Tuning a minibinder against a HEAT repeat protein

A tryptophan, the only one in the binding site, lay on a strand near the start of the target chain. Together with two phenylalanines it made up the aromatic part of a site whose helices offered tyrosine, aliphatic side chains and several arginines. The target was a HEAT repeat domain-containing protein from unclassified Acidobacteriota, and the binder was a helical minibinder of 66 residues. All structures and binding changes described here were predicted by computation, and none was measured.

Target sequence: MPTFFCPVCWAESQEDSPVCPYCGADIARVLGSKSYSERLAEALAHPEPTTPLRVAHVLGLRKEVAAVPALAARAHETGDIYLCLECLEALVRIGTPEAWEAVASFSSDPRRTVAARATVLLARRRAPFEE

Starting binder sequence: QKASYLIQLAAYDGAIDTSTEEMRFIFSHSSLDELNYLLKRAIRKGSREEVIKEIKKALKIKEENQ

This is the structural model for those sequences.
């Protein structure tokens, strides 16, 4: 049976209920108040650890320019290096000046794996690879 | 066991109206239970034939890998 999550409090349920049994949110109204892309960006904070990873990847596939601030913020906030790196890859796929600026901010990140990846990504942009 | 929130969002919107690449990524990380739930909702909401077809393809792949 699928597990359902409240989009407000992230509580789990085994039923596709229109009302959250924990916080009382009108789930249909909450989901209907924003676009699919906006809900994806919010799910970067989802507590099930594979969900933020998949969301970051999807935002990159979609080239979701509006998600750049959320991706950058999540990459800074997370203690999960995999999620941080996935957010950086998504920013590169989006490829706007703001996305690249966010990637550049990680070149001095105290986490060595993160700084190294940001440095490599920046070098790939700057190299004469525009074939 | 746990449903991907991505499947829940797709099911709510009545089908993912998105690229084939995005659909295949989401569905490849989904369980049989999640895909069956999504298929039922997509048919009920009258989702595009292409979306229903991609869900059915994903179900077939998952069943064959059992």
């Amino acid at each position: 049976m699928p597990t359902f999550f409240c989009p407000v409090c992230w509580a789990e349920s085994q039923e596709d209920s229109p009302v959250c049994p924990y916080c009382g949110a009108d789930i249909a109204r909450v989901l209907g108040s924003k676009s699919y892309s906006e809900r994806l960006a919010e799910a970067l904070a989802h507590p099930e650890p594979t969900t933020p990873l998949r969301v970051a990847h999807v935002l990159g596939l979609r080239k979701e320019v509006a998600a750049v601030p959320a991706l950058a913020a999540r990459a800074h906030e997370t203690g999960d290096i995999y999620l941080c790196l996935e957010c950086l890859e998504a920013l590169v796929r989006i490829g706007t000046p703001e996305a690249w600026e966010a990637v550049a901010s990680f070149s001095s990140d105290p986490r060595r794996t993160v700084a190294a990846r940001a440095t490599v990504l920046l070098a790939r942009r700057r190299a004469p690879f525009e074939e | 066991q746990k449903a991907s929130y991505l499947i829940q969002l797709a099911a709510y919107d009545g089908a993912i109206d998105t690229s084939t690449e995005e659909m295949r990524f989401i569905f490849s990380h989904s369980s049989l239970d999640e895909l069956n739930y999504l298929l039922k909702r997509a048919i009920r909401k009258g989702s595009r034939e292409e979306v229903i077809k991609e869900i059915k393809k994903a179900l077939k792949i998952k069943e064959e890998n059992q």

Each design was compared with the baseline, the best binder up to that point, and its mutations were carried forward only if it ranked better. Mutated residues always belonged to the binder.

The first design put tryptophan in place of Ile26 and aspartate in place of His29, on helix 2. The isoleucine had rested against target Val58, and the histidine against target Arg54. The predicted effect was negative. No reliable binding arrangement emerged, so there were no new contacts to inspect. The bulky tryptophan may have crowded Val58, and placing an acid near Arg54 evidently did not rescue the pair.

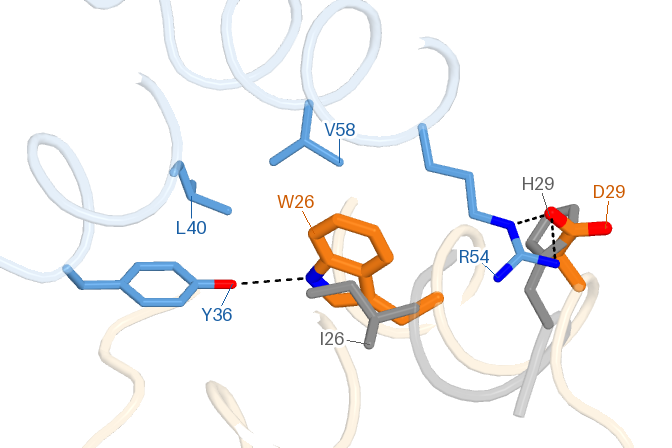
Tryptophan in place of Ile26 and aspartate in place of His29, with old side chains gray, new ones orange, and target Tyr36, Leu40, Arg54 and Val58 blue. Only one of the repeated predictions is pictured each time, with dashes for its possible hydrogen bonds; the description keeps to bonds found in a majority of the models.

On helix 1 came arginine in place of Leu9 and lysine in place of Tyr12. Leu9 had touched target Tyr36 and Arg39, while Tyr12 had lain against target Ala28 and Leu31, hydrogen bonding to the Ala28 backbone. This design ranked worse. Lys12 formed a salt bridge with target Asp16, and Arg9 kept the leucine's partners and added target Leu31. However, Arg9 brought its positive charge close to target Arg39, a plausible source of repulsion, and binder Ile26 lost contact with target Val58.

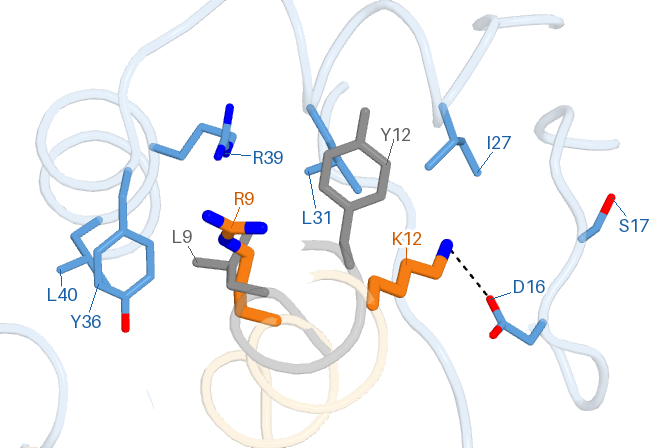
Arginine in place of Leu9 and lysine in place of Tyr12, with target Asp16, Leu31, Tyr36 and Arg39.

Next was glutamine in place of Ala3, a loop residue that sat against target Pro2 and Thr3. The mutation was predicted to be tolerated, without a gain, and was not kept. Gln3 added a hydrogen bond to the Thr3 backbone, but binder Tyr37 lost its bond to target Asp16 and binder Tyr12 its packing against target Ala28. These changes may have cancelled out.

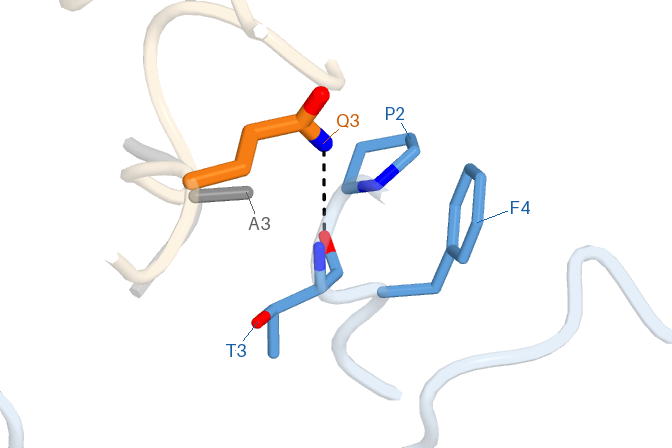
Glutamine in place of Ala3, with target Pro2, Thr3 and Phe4.

Helix 2 then received lysine in place of Glu22 and glutamate in place of Phe25. Glu22 had hydrogen bonded to target Tyr36, touched target Val58 and formed a salt bridge with target Arg62. Phe25 had covered target Arg54, His57 and Val58. The pair was predicted to weaken binding greatly, and the binder could not be placed with confidence. Reversing a charge beside an arginine and exchanging a packed ring for an acid could each have contributed.

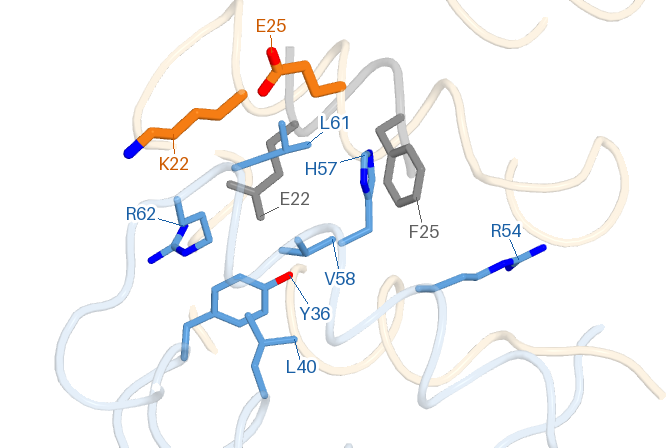
Lysine in place of Glu22 and glutamate in place of Phe25, with target Tyr36, Arg54, His57, Val58 and Arg62.

The next design carried methionine in place of Glu34, a helix 3 residue that only grazed target Pro2. It ranked better and became the baseline. Met34 lay across target Pro2, Thr3 and Phe4, where a flexible nonpolar chain probably suited the proline and phenyl rings better than a carboxylate did. Binder Ser4 and Asp33 also gained contacts at the target's amino terminus, although binder Gln8 and Tyr37 gave up some packing.

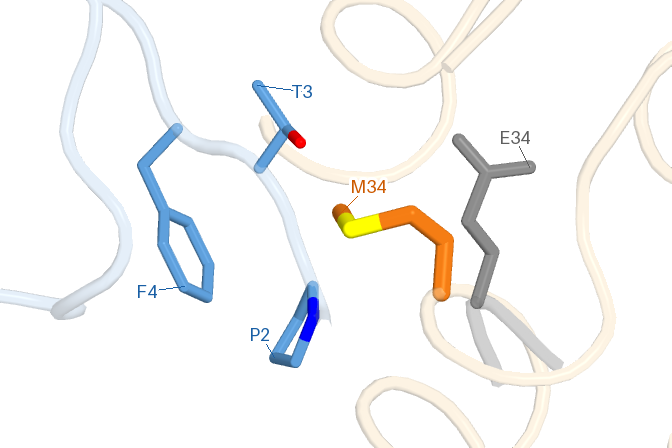
Methionine in place of Glu34, with target Pro2, Thr3 and Phe4.

Leucine in place of Phe25 was then combined with leucine in place of Tyr37, on helix 3. In this baseline Phe25 reached target Leu61 as well as its earlier partners, and Tyr37 touched target Phe4 and hydrogen bonded to target Asp16. The predicted effect was strongly negative. Leu25 ended up brushing target Pro2, while Leu37 met target Pro18 and Ala28. Such different partners suggested that the binder had shifted as a whole without the two rings.

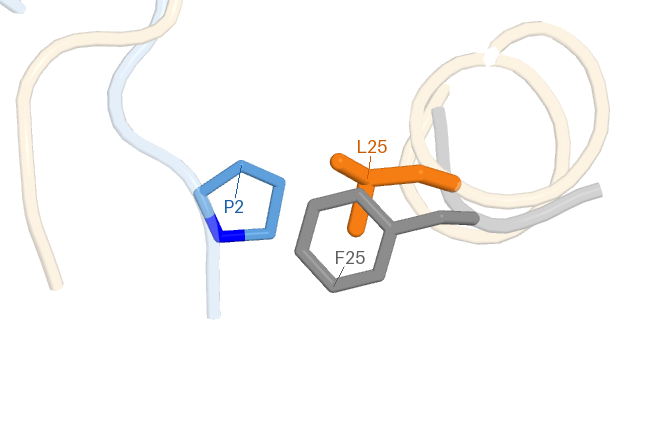
Leucine in place of Phe25, with target Pro2 and the old binder laid onto the new pose.

Alanine in place of Lys62 changed a helix 4 position that had no lasting contact with the target. The design ranked about the same, and the baseline stood. Ala62 also stayed clear of the target, which likely explained the indifference.

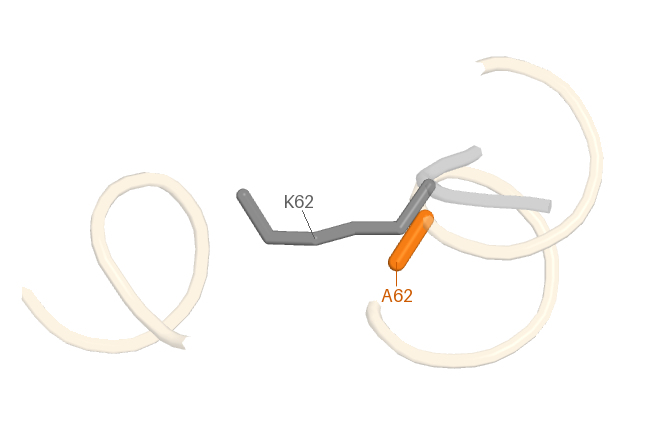
Alanine in place of Lys62, with no target residue near enough to be drawn.

Another design had valine in place of Leu6 and isoleucine in place of Phe25. Leu6, on helix 1, had nestled against target Arg54 and Val55, on the same target helix that Phe25 covered. The combination was predicted to be very damaging and gave no dependable model of the complex. The smaller, beta-branched side chains may have fallen short of that surface or suited the binder's helices less well.

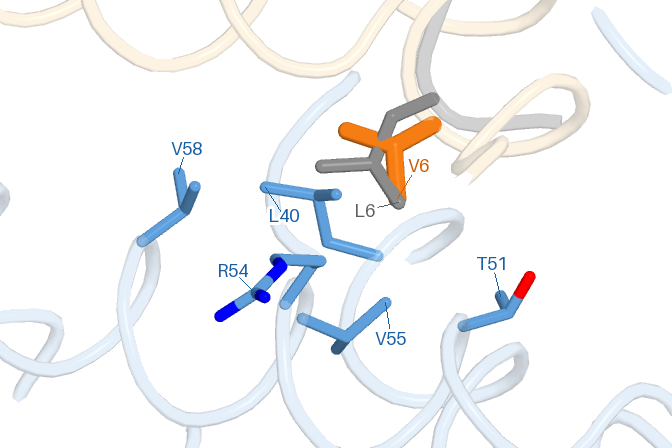
Valine in place of Leu6, with target Leu40, Thr51, Arg54, Val55 and Val58.

Leucine in place of Tyr5 came with glutamate in place of Ile16. Tyr5, on helix 1, had sat among target Phe5, Trp10, Ala43 and His46, and the loop residue Ile16 had leaned on target Tyr36. This design ranked far worse. Neither new side chain held a steady contact, and binder Ser4, Gln8 and Tyr12 lost interactions too. Leucine was probably a poor stand-in for a ring among aromatic neighbours, though the new charge could also have mattered.

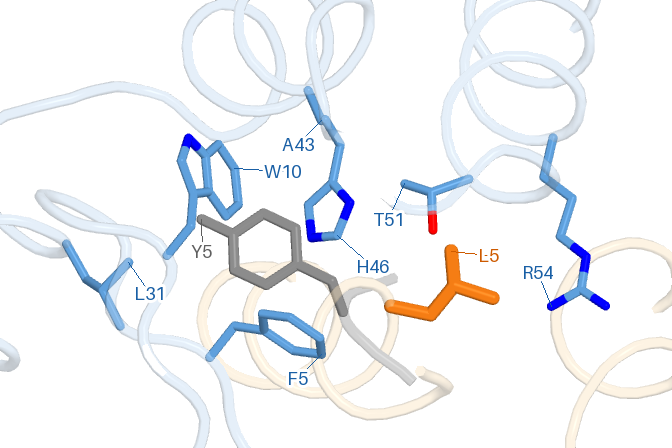
Leucine in place of Tyr5, with target Phe5, Trp10, Ala43 and His46.

The following design put leucine in place of Ala3 and phenylalanine in place of Tyr5. Ala3 now only skimmed target Glu48, Thr50, Thr51 and Arg54, while Tyr5 occupied its niche by target Trp10. Binding was predicted to weaken sharply. Leu3 met target Arg54, and the new ring gained target Pro7 but lost target His46. Despite new contacts from binder Ala10 and Asp17, binder Gln8 and Tyr12 lost their hydrogen bonds to the target backbone. Either the missing hydroxyl or the larger loop residue may have displaced helix 1.

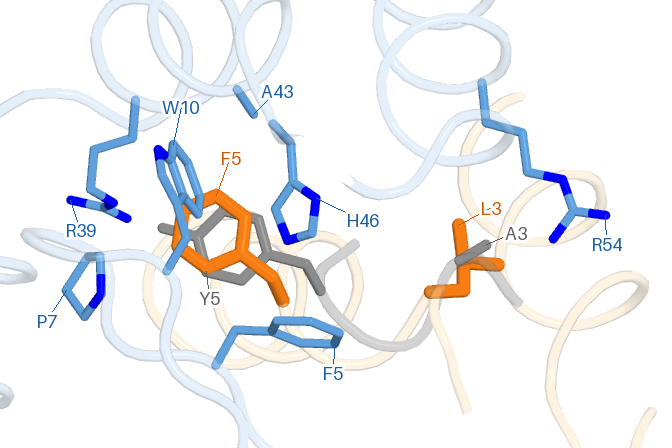
Phenylalanine in place of Tyr5 and leucine in place of Ala3, with target Phe5, Pro7, Trp10, His46 and Arg54.

Leucine in place of Ala10 was paired with alanine in place of Lys62. Ala10, on helix 1, had scarcely reached target Tyr36, and Lys62 lay outside the interface. The predicted effect was positive, and both mutations entered the baseline. Leu10 settled against the Tyr36 ring, although binder Phe25 slipped off target Leu61. Because Ala62 alone had made no difference, the likely source of the gain was leucine spanning a gap that alanine had left open.

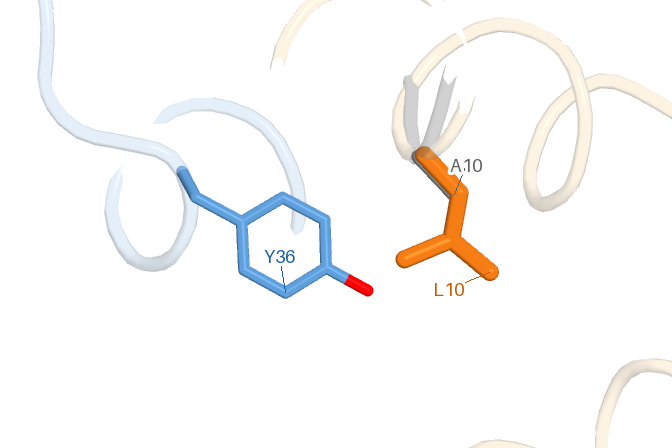
Leucine in place of Ala10, with target Tyr36.

Then came leucine in place of Phe25 and leucine in place of Arg41. The ring had covered target Arg54, His57 and Val58, whereas Arg41, on helix 3, made only glancing contact with target Asp16. The design ranked worse. Leu25 retained His57 and Val58 but lost Arg54, and Leu41 found no steady partner. Leucine perhaps lacked the ring's reach, although removing a positive charge near Asp16 may have cost something too.

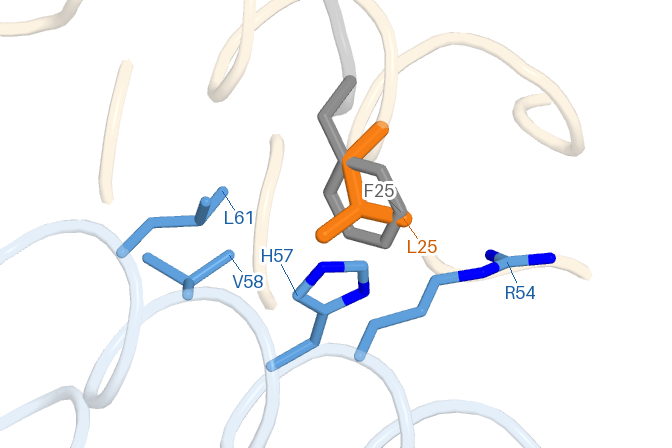
Leucine in place of Phe25, with target Arg54, His57, Val58 and Leu61.

Phenylalanine in place of Tyr37 removed the hydroxyl from a residue that touched target Phe4 and Asp16 and hydrogen bonded to the latter. The predicted effect was neutral, so the tyrosine stayed. Phe37 kept both packing partners without the hydrogen bond, implying that this bond added little.

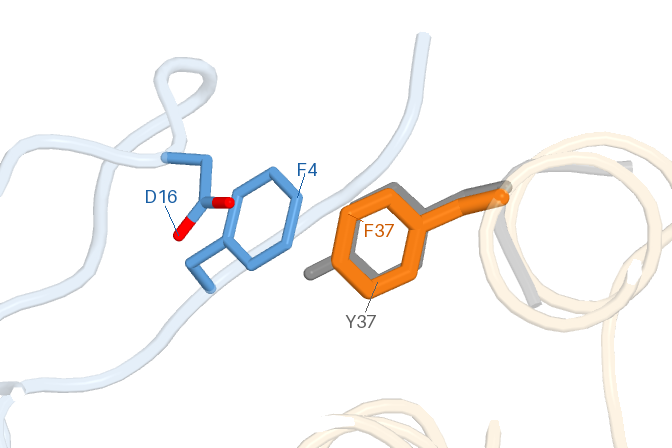
Phenylalanine in place of Tyr37, with target Phe4 and Asp16.

The next design combined glutamate in place of Gln8 with leucine in place of Tyr37. Both old residues had touched target Phe4, with Gln8, on helix 1, bonding to the backbone of target Phe5 and Tyr37 to target Asp16. Together the mutations were predicted to be highly damaging. Glu8 preserved the glutamine's contacts, but Leu37 lost Asp16 altogether and binder Met34 parted from target Thr3. A charge beside Phe4 or the missing ring might have been responsible, but the contacts alone did not explain so large a drop.

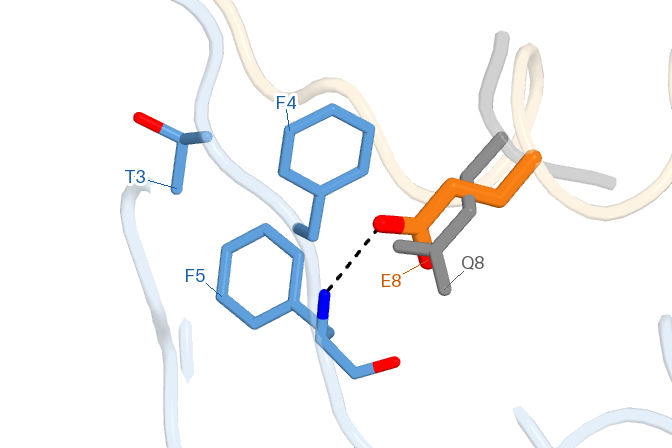
Glutamate in place of Gln8, with target Thr3, Phe4 and Phe5.

Helix 1 then took alanine in place of Tyr12 and phenylalanine in place of Asp13. Tyr12 had engaged target Ala28 and Leu31, including its backbone hydrogen bond, while Asp13 had hardly touched target Tyr36. The pair was predicted to strengthen binding and joined the baseline. Ala12 merely brushed Leu31, but Phe13 spread over target Ser35, Tyr36 and Arg39, and binder Phe25 regained target Leu61. The new ring's packing plausibly outweighed the lost tyrosine, though neither mutation was tested alone.

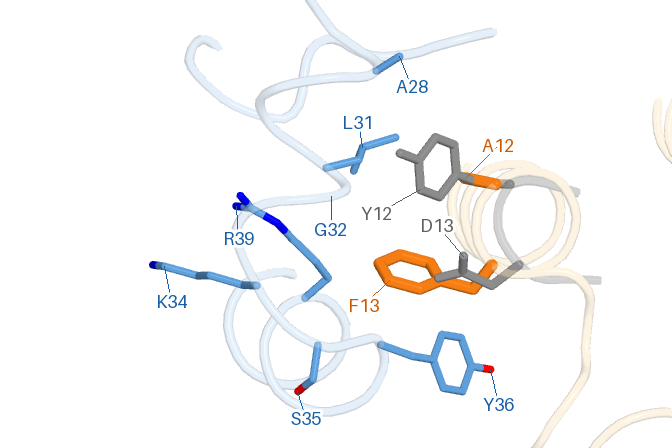
Phenylalanine in place of Asp13 and alanine in place of Tyr12, with target Ala28, Leu31, Ser35, Tyr36 and Arg39.

Methionine in place of Leu10 accompanied isoleucine in place of Glu22. Both old residues had contacted target Tyr36, and Glu22 had also touched target Val58 and paired with target Arg62. The predicted effect was negative. Met10 made only faint contact with Tyr36, and Ile22 lay against target Leu61 and Arg62, while binder Phe25 lost Leu61. The new nonpolar contact apparently could not make up for looser packing at Tyr36 and the loss of the glutamate's salt bridge and hydrogen bond.

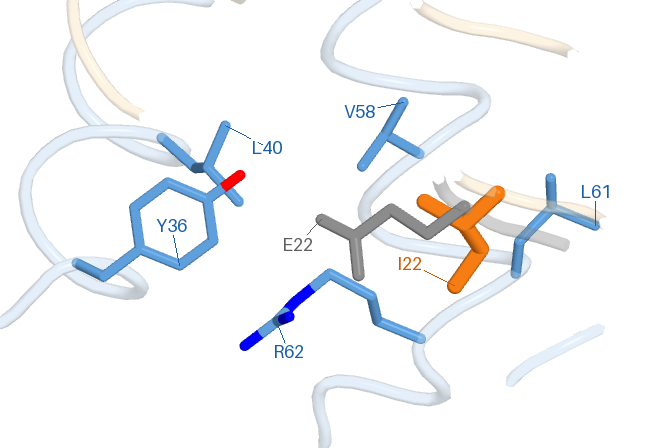
Isoleucine in place of Glu22, with target Tyr36, Val58, Leu61 and Arg62.

Another design set leucine in place of Tyr5 and phenylalanine in place of Glu21. Tyr5 had still been lodged among target Phe5, Trp10, Ala43 and His46, and Glu21, on helix 2, had rested on target Leu61. It ranked far worse. With no trustworthy placement of the binder, the cause remained uncertain, but the result matched the earlier designs that had lost Tyr5.

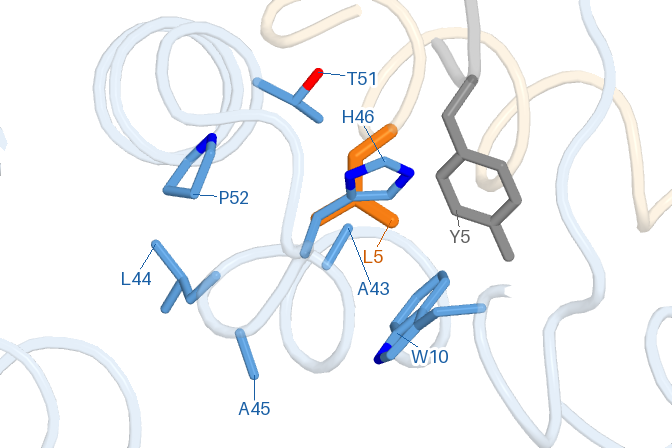
Leucine in place of Tyr5, with the variant laid onto the earlier design's pose beside target Trp10, Ala43 and His46.

Tyrosine in place of Ser4 was tried with tyrosine in place of Asp33. Ser4, on helix 1, had touched target Thr3 and hydrogen bonded to its backbone. Asp33, on helix 3, had done the same with target Met1 and also touched target Pro2. The mutations were predicted to weaken binding severely, and no convincing complex was obtained. Large rings may not have fitted where short polar side chains had approached the target backbone.

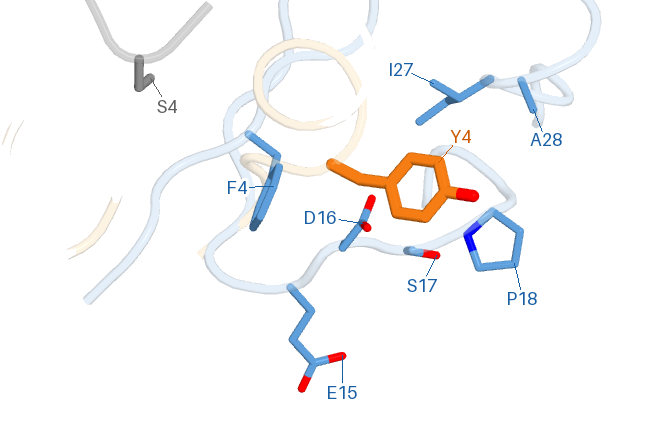
Tyrosine in place of Ser4, with the variant laid onto the earlier design's pose beside target Phe4, Asp16, Pro18 and Ile27.

The best design overall carried leucine in place of Ala10, alanine in place of Tyr12, phenylalanine in place of Asp13, methionine in place of Glu34 and alanine in place of Lys62. It ranked far better than the starting binder, and its interface was predicted with confidence.

Final binder sequence: QKASYLIQLLAAFGAIDTSTEEMRFIFSHSSLDMLNYLLKRAIRKGSREEVIKEIKKALKIAEENQ

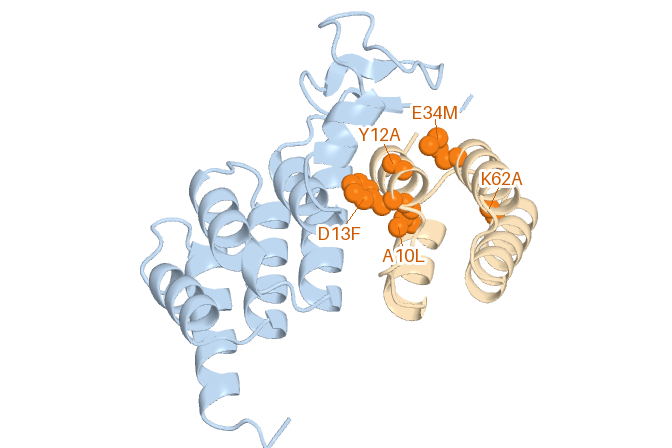
The whole final complex, with the target pale blue, the binder pale orange and the side chains that differ from the start as orange spheres.

The predictions favored nonpolar side chains at positions that had only just reached the target: methionine at binder position 34 against target Pro2, Thr3 and Phe4, and leucine at 10 and phenylalanine at 13 (alongside alanine at 12) around target Tyr36. They also favored keeping binder Tyr5 beside target Trp10 and His46, and binder Phe25 along the target helix bearing Arg54 and Val58. Every design that replaced either ring lost ground, although each carried a second mutation. Binder position 37 accepted either tyrosine or phenylalanine.

The preferred binder also retained aliphatic packing from Leu6, Leu9 and Ile26, an acid at position 22 facing target Arg62 and Tyr36, and polar Ser4, Gln8 and Asp33 along the target backbone. On the less certain evidence of paired mutations, the predictions argued against positive charges beside the target's arginines, acids at positions that packed against nonpolar surface, aliphatic replacements for the rings at binder positions 5, 25 and 37, and bulky rings at positions 4 and 33.